Biochemist: The target is an archaeal PUA domain-containing protein, with this sequence: MDEELRRIRAIAEYQFGNGAGLALFPDDARIVHSRNTGRIRHIYLGSTLLATFRPNDGVFTLTIAAAKRLIADISDLAYTVTVREEVAEFISKGKNVFAKHVLSAGEKIRPGDEVIILTKAEVIGVGKALLLSEEMKAFKIGVAVKTRRGAETDA

The starting minibinder is: MVTEEEARRELREMFIEYYEKYGLPYSDELIDRLVDKLFEAHDGDLDLLLRVIRINLEKVPDSPQEAAEYQVEMFGELE

Co-folded model of the target and the binder:
């Protein structure tokens, strides 16, 4: 196994839990480095971007394709936020998730975490959690997840 | 324990700072309406209200355009 592939899988396991390394980064994943720093920057599967490495945080941000791989392979993924169906189209178009839209949120979620936004187990977006899981469910005001990519906007 | 008067004062200061940071126009009447709507919508936990709004104003927008869009979204969700 390639040394860099082992490294990115270890980061994914740390960030998302057991099984995330293989789910996100199969053996044929392609690692692209920053021309300026030589550090890992993007991970692709063929021509499809899966993840971008954030050096300041030491973790990945996900594309919709990568989120779908995680959801398909990990039955109890902790880093999910499930929302009401009636807002699915807005979030798929990149709109933020307000706390009043949240039906459930993984218990381990902390502010700053990359999360997968779901409706009925279907991936509709990815973004950054701004609140703790209990805060998202308890409070009806404000943005709970800052959406970075909606399923319709990740083209 | 924060009081309603203290919370209103803090919210006003947060919004004023936010609009000035992004160069957005505002009036005392606009700020008062936003604060009133937040108080109408919250469930009585003033400390949580202040923390959530502070986090939102600090973290959600990354530009003046996003700041203006967030203001529109906030009003829409409070109605």
């Amino acid at each position: 196994m390639d040394e860099e592939l082992r490294r990115i899988r270890a980061i994914a396991e740390y960030q998302f839990g057991n099984g995330a390394g293989l789910a996100l980064f199969p053996d044929d994943a392609r690692i692209v480095h920053s021309r300026n720093t030589g550090r890992i920057r993007h991970i692709y599967l063929g021509s499809t971007l899966l993840a971008t490495f954030r050096p300041n945080d030491g973790v990945f941000t996900l594309t919709i394709a990568a989120a779908k791989r995680l959801i398909a392979d990990i039955s109890d993924l902790a880093y999910t936020v499930t929302v009401r169906e009636e807002v699915a189209e807005f979030i798929s178009k990149g709109k933020n998730v307000f706390a009043k839209h949240v039906l459930s949120a993984g218990e381990k979620i902390r502010p700053g975490d990359e999360v997968i936004i779901l409706t009925k187990a279907e991936v509709i977006g990815v973004g950054k959690a701004l609140l703790l899981s209990e805060e998202m469910k308890a409070f009806k005001i404000g943005v709970a997840v800052k959406t970075r990519r909606g399923a319709e906007t990740d083209a | 324990m924060v009081t309603e008067e203290e919370a209103r004062r803090e919210l006003r200061e947060m919004f004023i700072e936010y609009y000035e940071k992004y160069g957005l126009p505002y009036s005392d009447e606009l700020i008062d309406r936003l604060v009133d709507k937040l108080f109408e919508a919250h469930d009585g936990d003033l400390d949580l209200l202040l923390r959530v709004i502070r986090i939102n104003l600090e973290k959600v927008p990354d530009s003046p355009q996003e700041a203006a869009e967030y203001q529109v979204e906030m009003f829409g969700e409070l109605e």

Structural biologist: All structures and binding changes here are computed from predicted interfaces, not measured.

Biochemist: The first step is V60→D, in the binder loop after helix 3. What happens?

Structural biologist: It is predicted to be severely damaging, so the start remains our reference. V60 rests against target V143, while its backbone hydrogen-bonds to target K146. With aspartate, no reliable binding arrangement emerges, probably because a charge suits this nonpolar contact poorly.

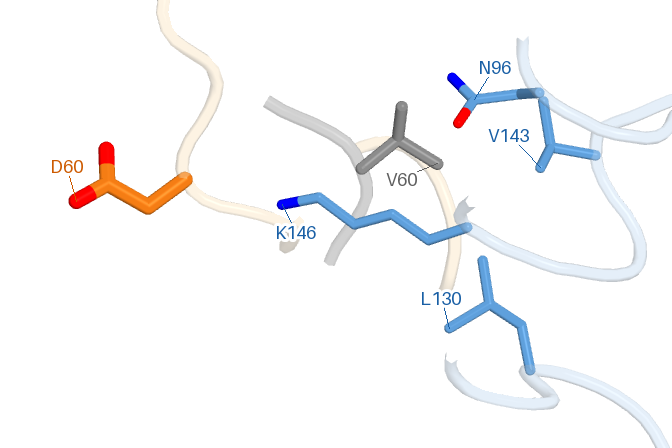
V60→D overlaid on the earlier pose near target L130, V143 and K146, with the old side chain gray, the new one orange and target residues blue. These views use one predicted model apiece and draw its polar contacts as dashes; the text goes by what most predictions agree on, which may be fewer bonds.

Biochemist: What about D62→E/Y70→F/E77→S?

Structural biologist: The trio outperforms in silico and becomes the reference. Loop residue E62 keeps the salt bridge to target K146. In helix 4, F70 still covers target V143, now without a hydroxyl. S77 gives up glutamate's salt bridge to target K100 and hydrogen bond to H101, but retains the F98 contact and backbone bond to K100. No single substitution can take the credit.

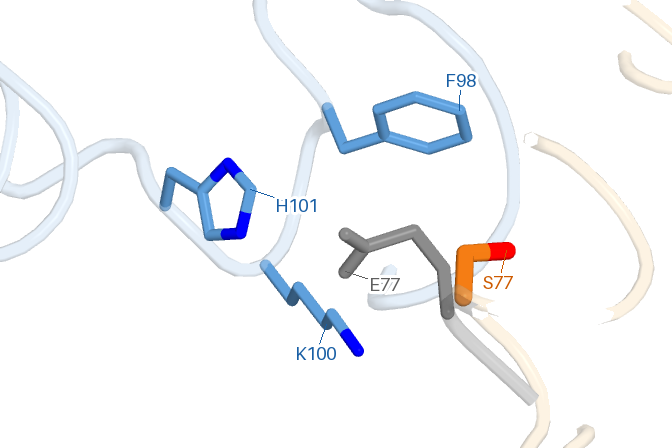
E77→S beside target F98, K100 and H101.

Biochemist: And E73→W, in helix 4?

Structural biologist: It ranks lower and is dropped. E73 lies against target F98, whereas tryptophan turns to V143. Binder F70 loses V143, and the K146 salt bridge passes from binder E62 to E66. Despite new contacts from binder I53 and M74, the bulky ring seems to displace a better arrangement.

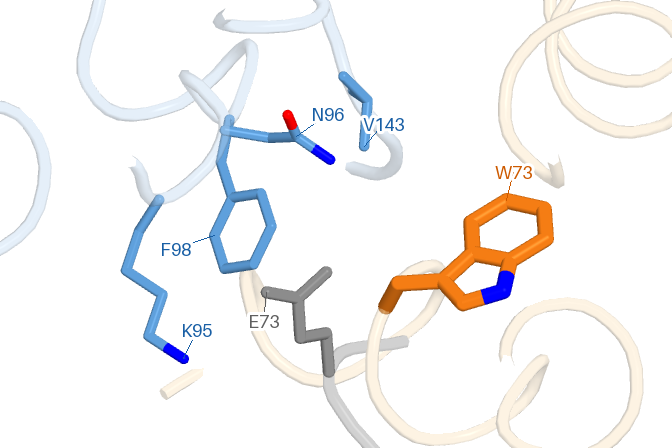
E73→W with target K95, N96, F98 and V143.

Biochemist: How does K59→Q fare, at the end of helix 3?

Structural biologist: It is predicted to stabilize the complex, and we carry it forward. Lysine only grazes target L130 and K146. Glutamine settles against L130, and its backbone bonds to K146. Removing a positive charge near target K128 and K146 plausibly helps.

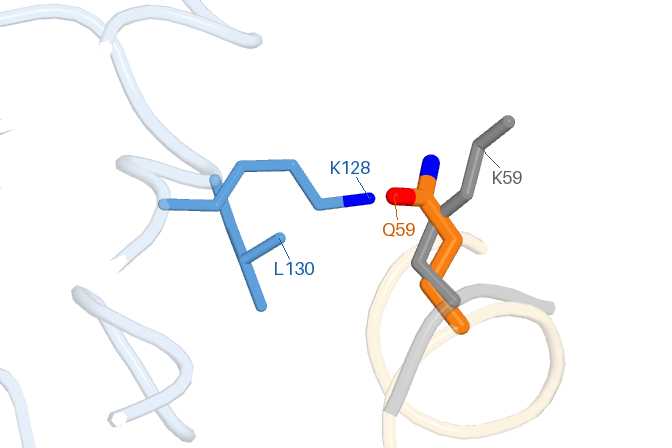
K59→Q near target K128 and L130.

Biochemist: Next is H42→S, in helix 2.

Structural biologist: That is predicted to be tolerated, with no real gain, so the reference keeps histidine. H42 just brushes target I141, and serine brushes F139 and I141. Neither appears to contribute much here.

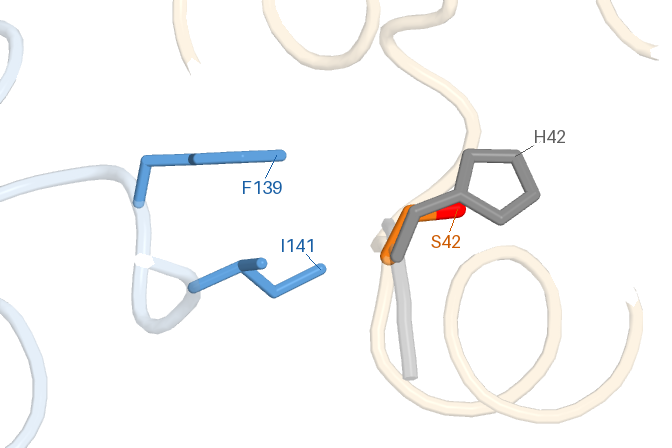
H42→S beside target F139 and I141.

Biochemist: Does E79→D, at the binder's C-terminus, matter?

Structural biologist: The ranking is essentially unchanged, as is the reference. Neither acid makes a lasting target contact, so shortening it has little to disturb.

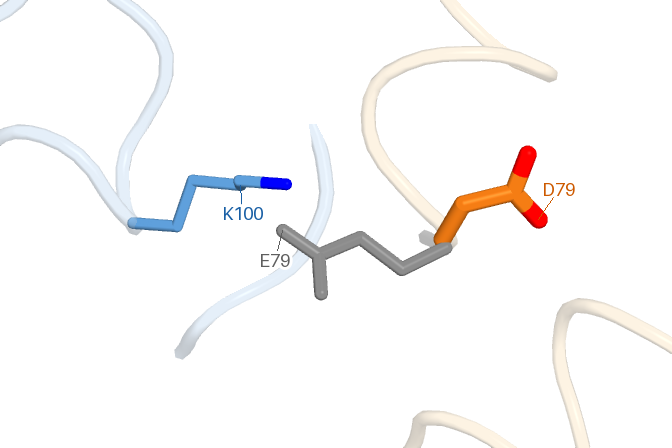
E79→D with target K100.

Biochemist: What does M74→F do in helix 4?

Structural biologist: It ranks higher and joins the reference. Methionine skims target F98, while phenylalanine sits against I141. The rigid ring probably covers this hydrophobic patch more fully.

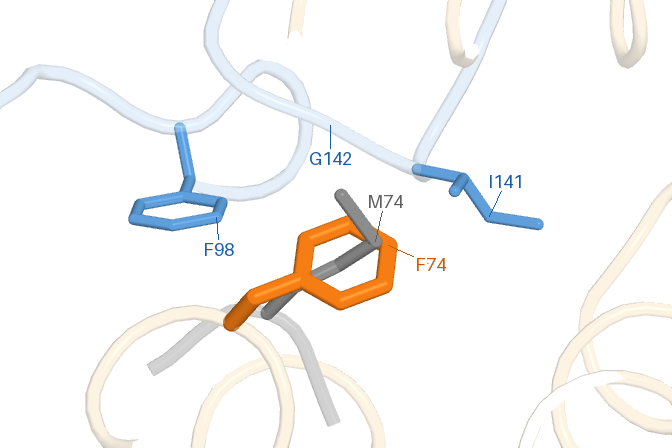
M74→F among target F98, I141 and G142.

Biochemist: And L48→E, in helix 3?

Structural biologist: It comes out about level in silico and isn't kept. Leucine touches target E135 and F139; glutamate retains only F139. Binder L49 also loses F139, while H42 gains I141. The position apparently has some latitude, even for a charge.

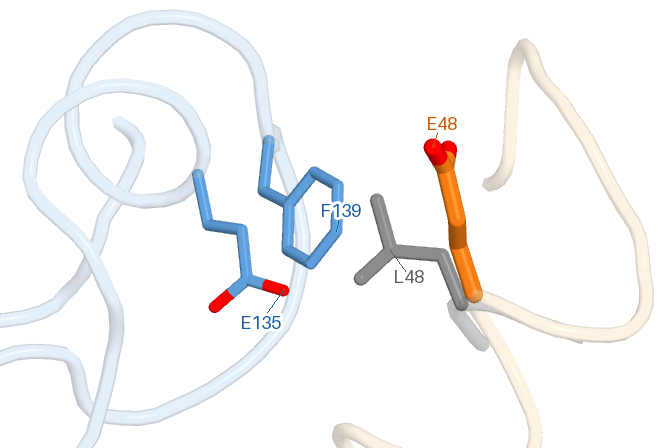
L48→E near target E135 and F139.

Biochemist: How about H42→F/D43→G/N56→R?

Structural biologist: These underperform badly in silico and are discarded. The binder docks differently. Positions 42 and 43, previously marginal, engage target A138, with F42 also meeting F139. In helix 3, N56 normally nestles against target G142 and V143 and hydrogen-bonds to the V143 backbone. Arginine instead reaches P111, the L130 backbone and E135. Losing the asparagine may explain the shift, though it isn't tested alone.

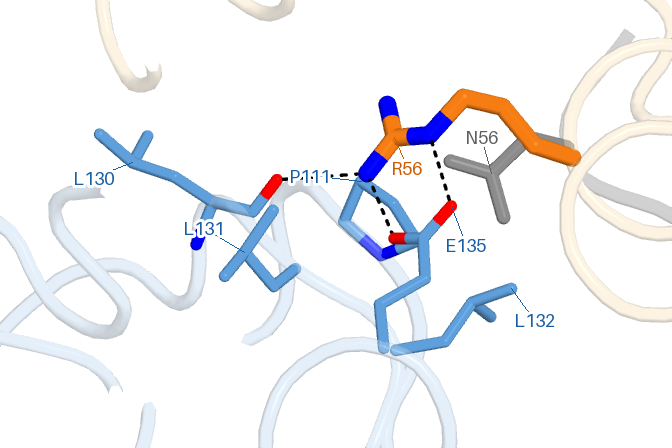
N56→R with target P111, L130 and E135, the old binder overlaid on the new pose.

Biochemist: What comes of L38→M/Q59→M/E62→Y?

Structural biologist: They are predicted to destabilize the complex greatly, and the reference stands. No dependable pose is found. In the reference, helix 2's L38 contacts target I141, Q59 can hydrogen-bond to target K128, and E62 pairs with K146. Removing polar partners for both lysines could be costly, but the effects can't be separated.

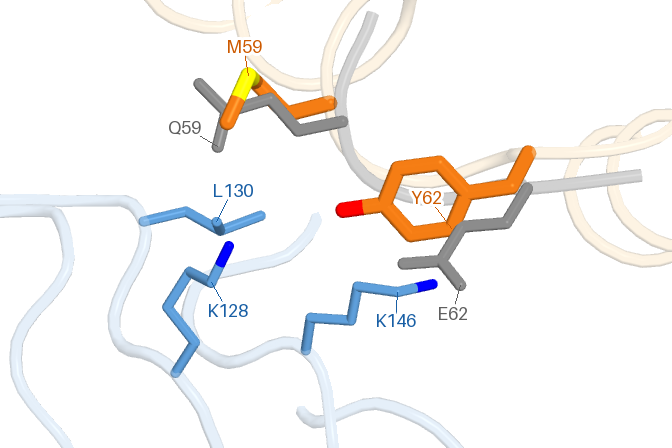
Q59→M/E62→Y near target K128, L130 and K146.

Biochemist: And S77→Y, near the end of helix 4?

Structural biologist: It ranks lower, so serine stays. Tyrosine lies against target F98 and K100, but the backbone hydrogen bond to K100 disappears. The ring may hold the main chain too far away.

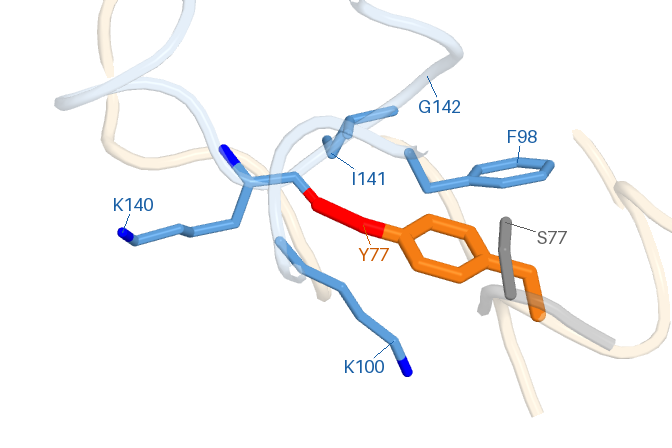
S77→Y with target F98, K100 and I141.

Biochemist: Where does L38→F/R51→K/Q59→E land?

Structural biologist: It underperforms in silico and is set aside. F38 still meets target I141, and K51 preserves helix 3's salt bridge to target E135. E59 forms a salt bridge with K128 and keeps its backbone bond to K146, but leaves L130. Binder F74 also loses I141, perhaps crowded by F38. The new charge pair seemingly doesn't repay the lost packing.

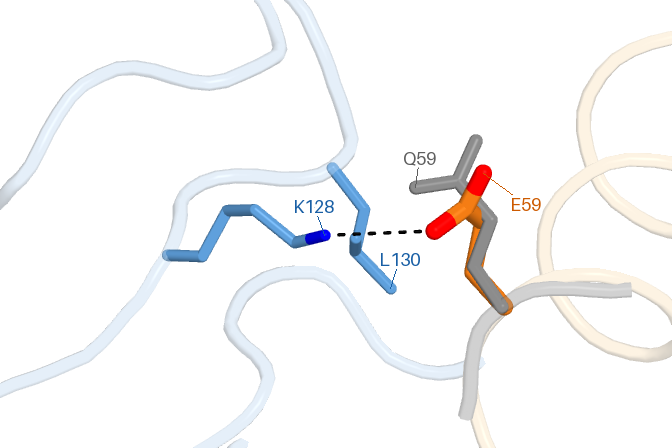
Q59→E beside target K128 and L130.

Biochemist: What about L49→M/N56→K/E73→D?

Structural biologist: The combination is predicted to be highly damaging, and we leave it. The binder can't be placed with confidence. In the reference, helix 3's L49 spans target F139 and I141, N56 bonds to the V143 backbone, and E73 touches F98 and hydrogen-bonds to target N96. Lysine may be too long for its site and aspartate too short, though the cause is uncertain.

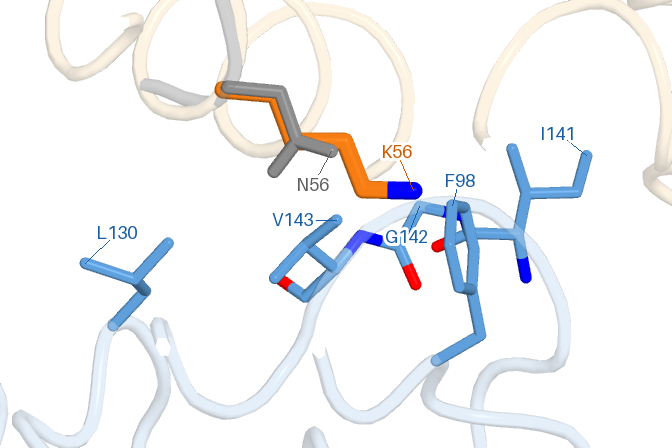
N56→K overlaid on the earlier pose near target I141, G142 and V143.

Biochemist: And L48→P/I55→Y/F74→N?

Structural biologist: That ranks far lower and isn't adopted. No trustworthy complex is predicted. The original residues contact target E135 and F139, L130, and I141, respectively. Proline could distort helix 3, tyrosine adds bulk to that helix, and asparagine replaces a hydrophobic ring with a small polar group. Any might contribute.

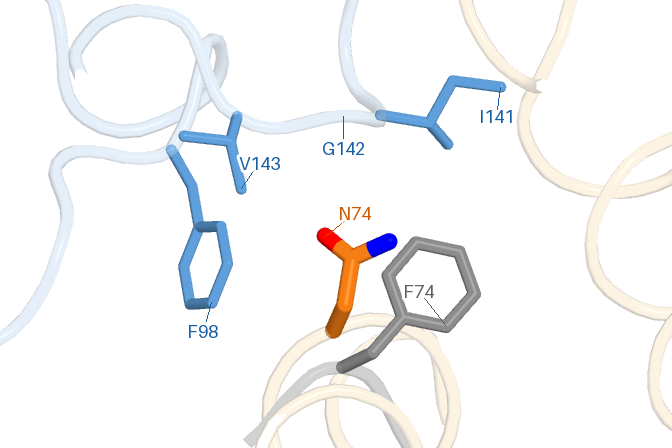
F74→N with target F98, I141, G142 and V143.

Biochemist: How does L48→V/F70→W/S77→V compare?

Structural biologist: It underperforms by a wide margin in silico, leaving the reference unchanged. V48 keeps target F139 but loses E135, and W70 has only a glancing contact with V143. V77 retains F98 and the K100 backbone bond and adds packing against K100, while binder H42 gains F139 and I141. Weaker coverage of V143 is one suspect; valine's poor helix propensity is another.

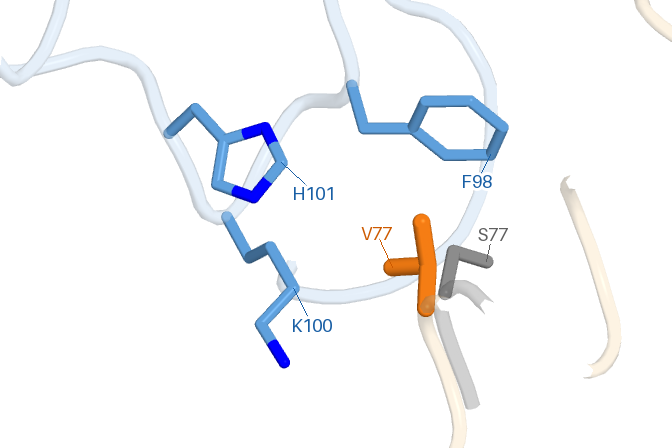
S77→V near target F98, K100 and H101.

Biochemist: What if E62→D restores the original loop residue?

Structural biologist: It is predicted to be tolerated, without benefit, so glutamate stays. Either acid pairs with target K146, although binder L38 loses its I141 contact here. Charge seems to matter more than length, suggesting that the earlier trio's gain came from position 70, 77 or both.

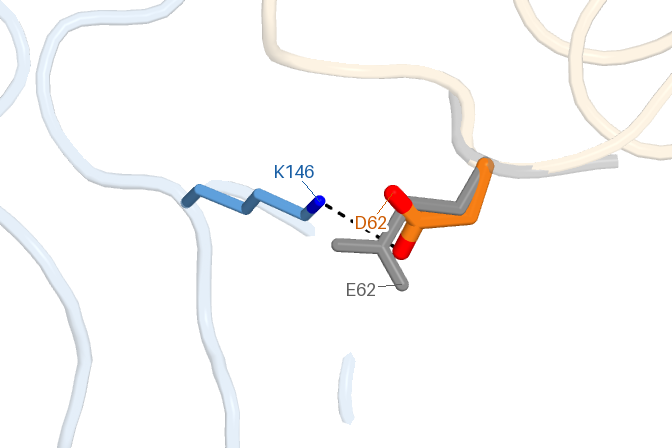
E62→D beside target K146.

Biochemist: And L78→D, at the end of helix 4?

Structural biologist: It is predicted to destabilize the complex strongly, and leucine is retained. L78 leans on target I141 in the reference, while aspartate makes no persistent contact. Binder S77 also loses F98 and its bond to K100. The leucine probably holds this helix end against the target.

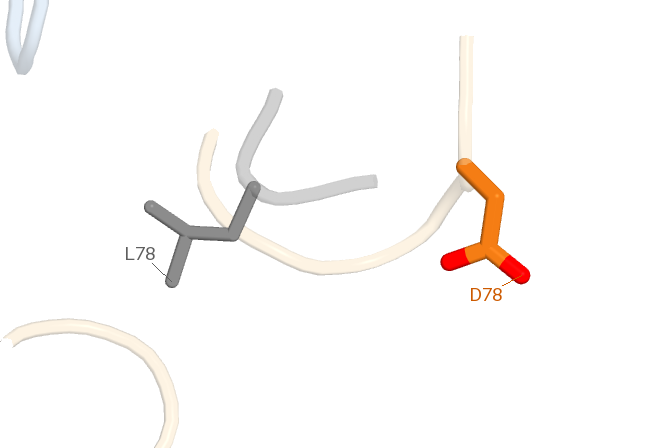
L78→D, with the old binder overlaid on the new pose and no target residue close enough to draw.

Biochemist: What do H42→S/D45→R/D47→E do?

Structural biologist: Together they are predicted to be advantageous, giving a new reference. S42 now rests against target F139. In the loop before helix 3, D45 has no stable target contact, but arginine lies against F139 and hydrogen-bonds to the A138 backbone. Position 47 stays off the interface. Since H42→S alone was neutral earlier, arginine's reach is the likeliest explanation, though it isn't isolated.

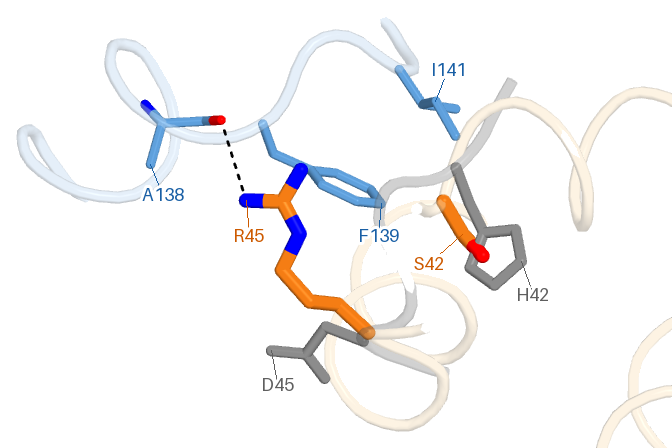
H42→S/D45→R with target A138, F139 and I141.

Biochemist: And L49→I/I55→L/N56→V, all in helix 3?

Structural biologist: They rank much lower and are not kept. I49 retains target F139 and I141, and position 55 still only skims L130. V56 touches G142 and V143, but its side chain cannot hydrogen-bond to the V143 backbone. Binder Q59 loses L130 and F74 loses I141, while F70 and F74 gain F98. The missing bond may let the interface slip.

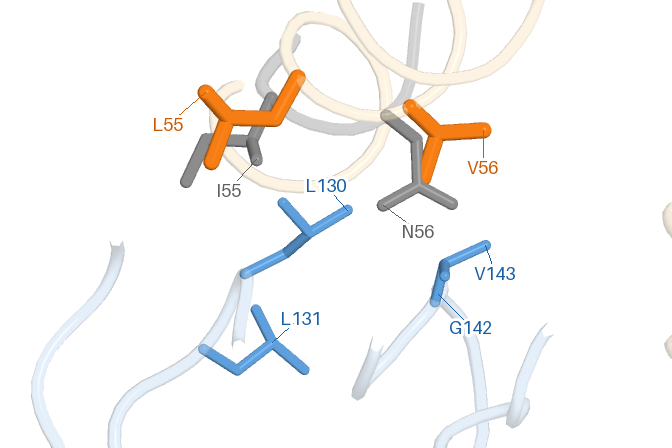
N56→V/I55→L near target L130, L131, G142 and V143.

Biochemist: Which design is best overall?

Structural biologist: The one carrying H42→S/D45→R/D47→E/K59→Q/D62→E/Y70→F/M74→F/E77→S. It ranks far higher than the start, with a confidently predicted interface: MVTEEEARRELREMFIEYYEKYGLPYSDELIDRLVDKLFEASDGRLELLLRVIRINLEQVPESPQEAAEFQVEFFGSLE

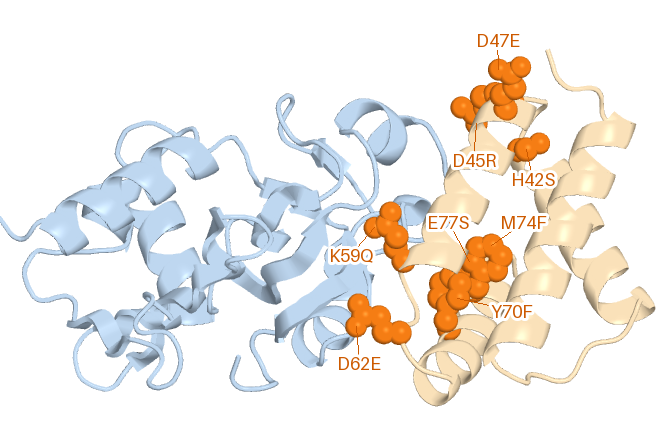
The final complex, with the target pale blue, the binder pale orange and side chains that differ from the start as orange spheres.

Biochemist: So what does this target want from a binder?

Structural biologist: The predictions favor nonpolar cover for its F139–V143 loop. Binder L48, L49 and V52 meet F139; L38, A41, L49 and F74 surround I141; and V60 and F70 cover V143. Leucine at 78 appears to support the end of helix 4.

Around that patch, they favor well-placed polar groups: N56 bonding to the target's V143 backbone, probably R45 reaching A138, R51 pairing with E135, and either acid at 62 for K146. Glutamine suits 59, against target L130, while E73 and a small S77 sit against F98. The binder backbone at 59, 60 and 77 should stay within bonding distance of target K146 and K100.

They disfavor aspartate at 60 or 78, tryptophan at 73 and tyrosine at 77. Replacing N56 also looks risky: every such variant ranks far lower, although each carries other substitutions too.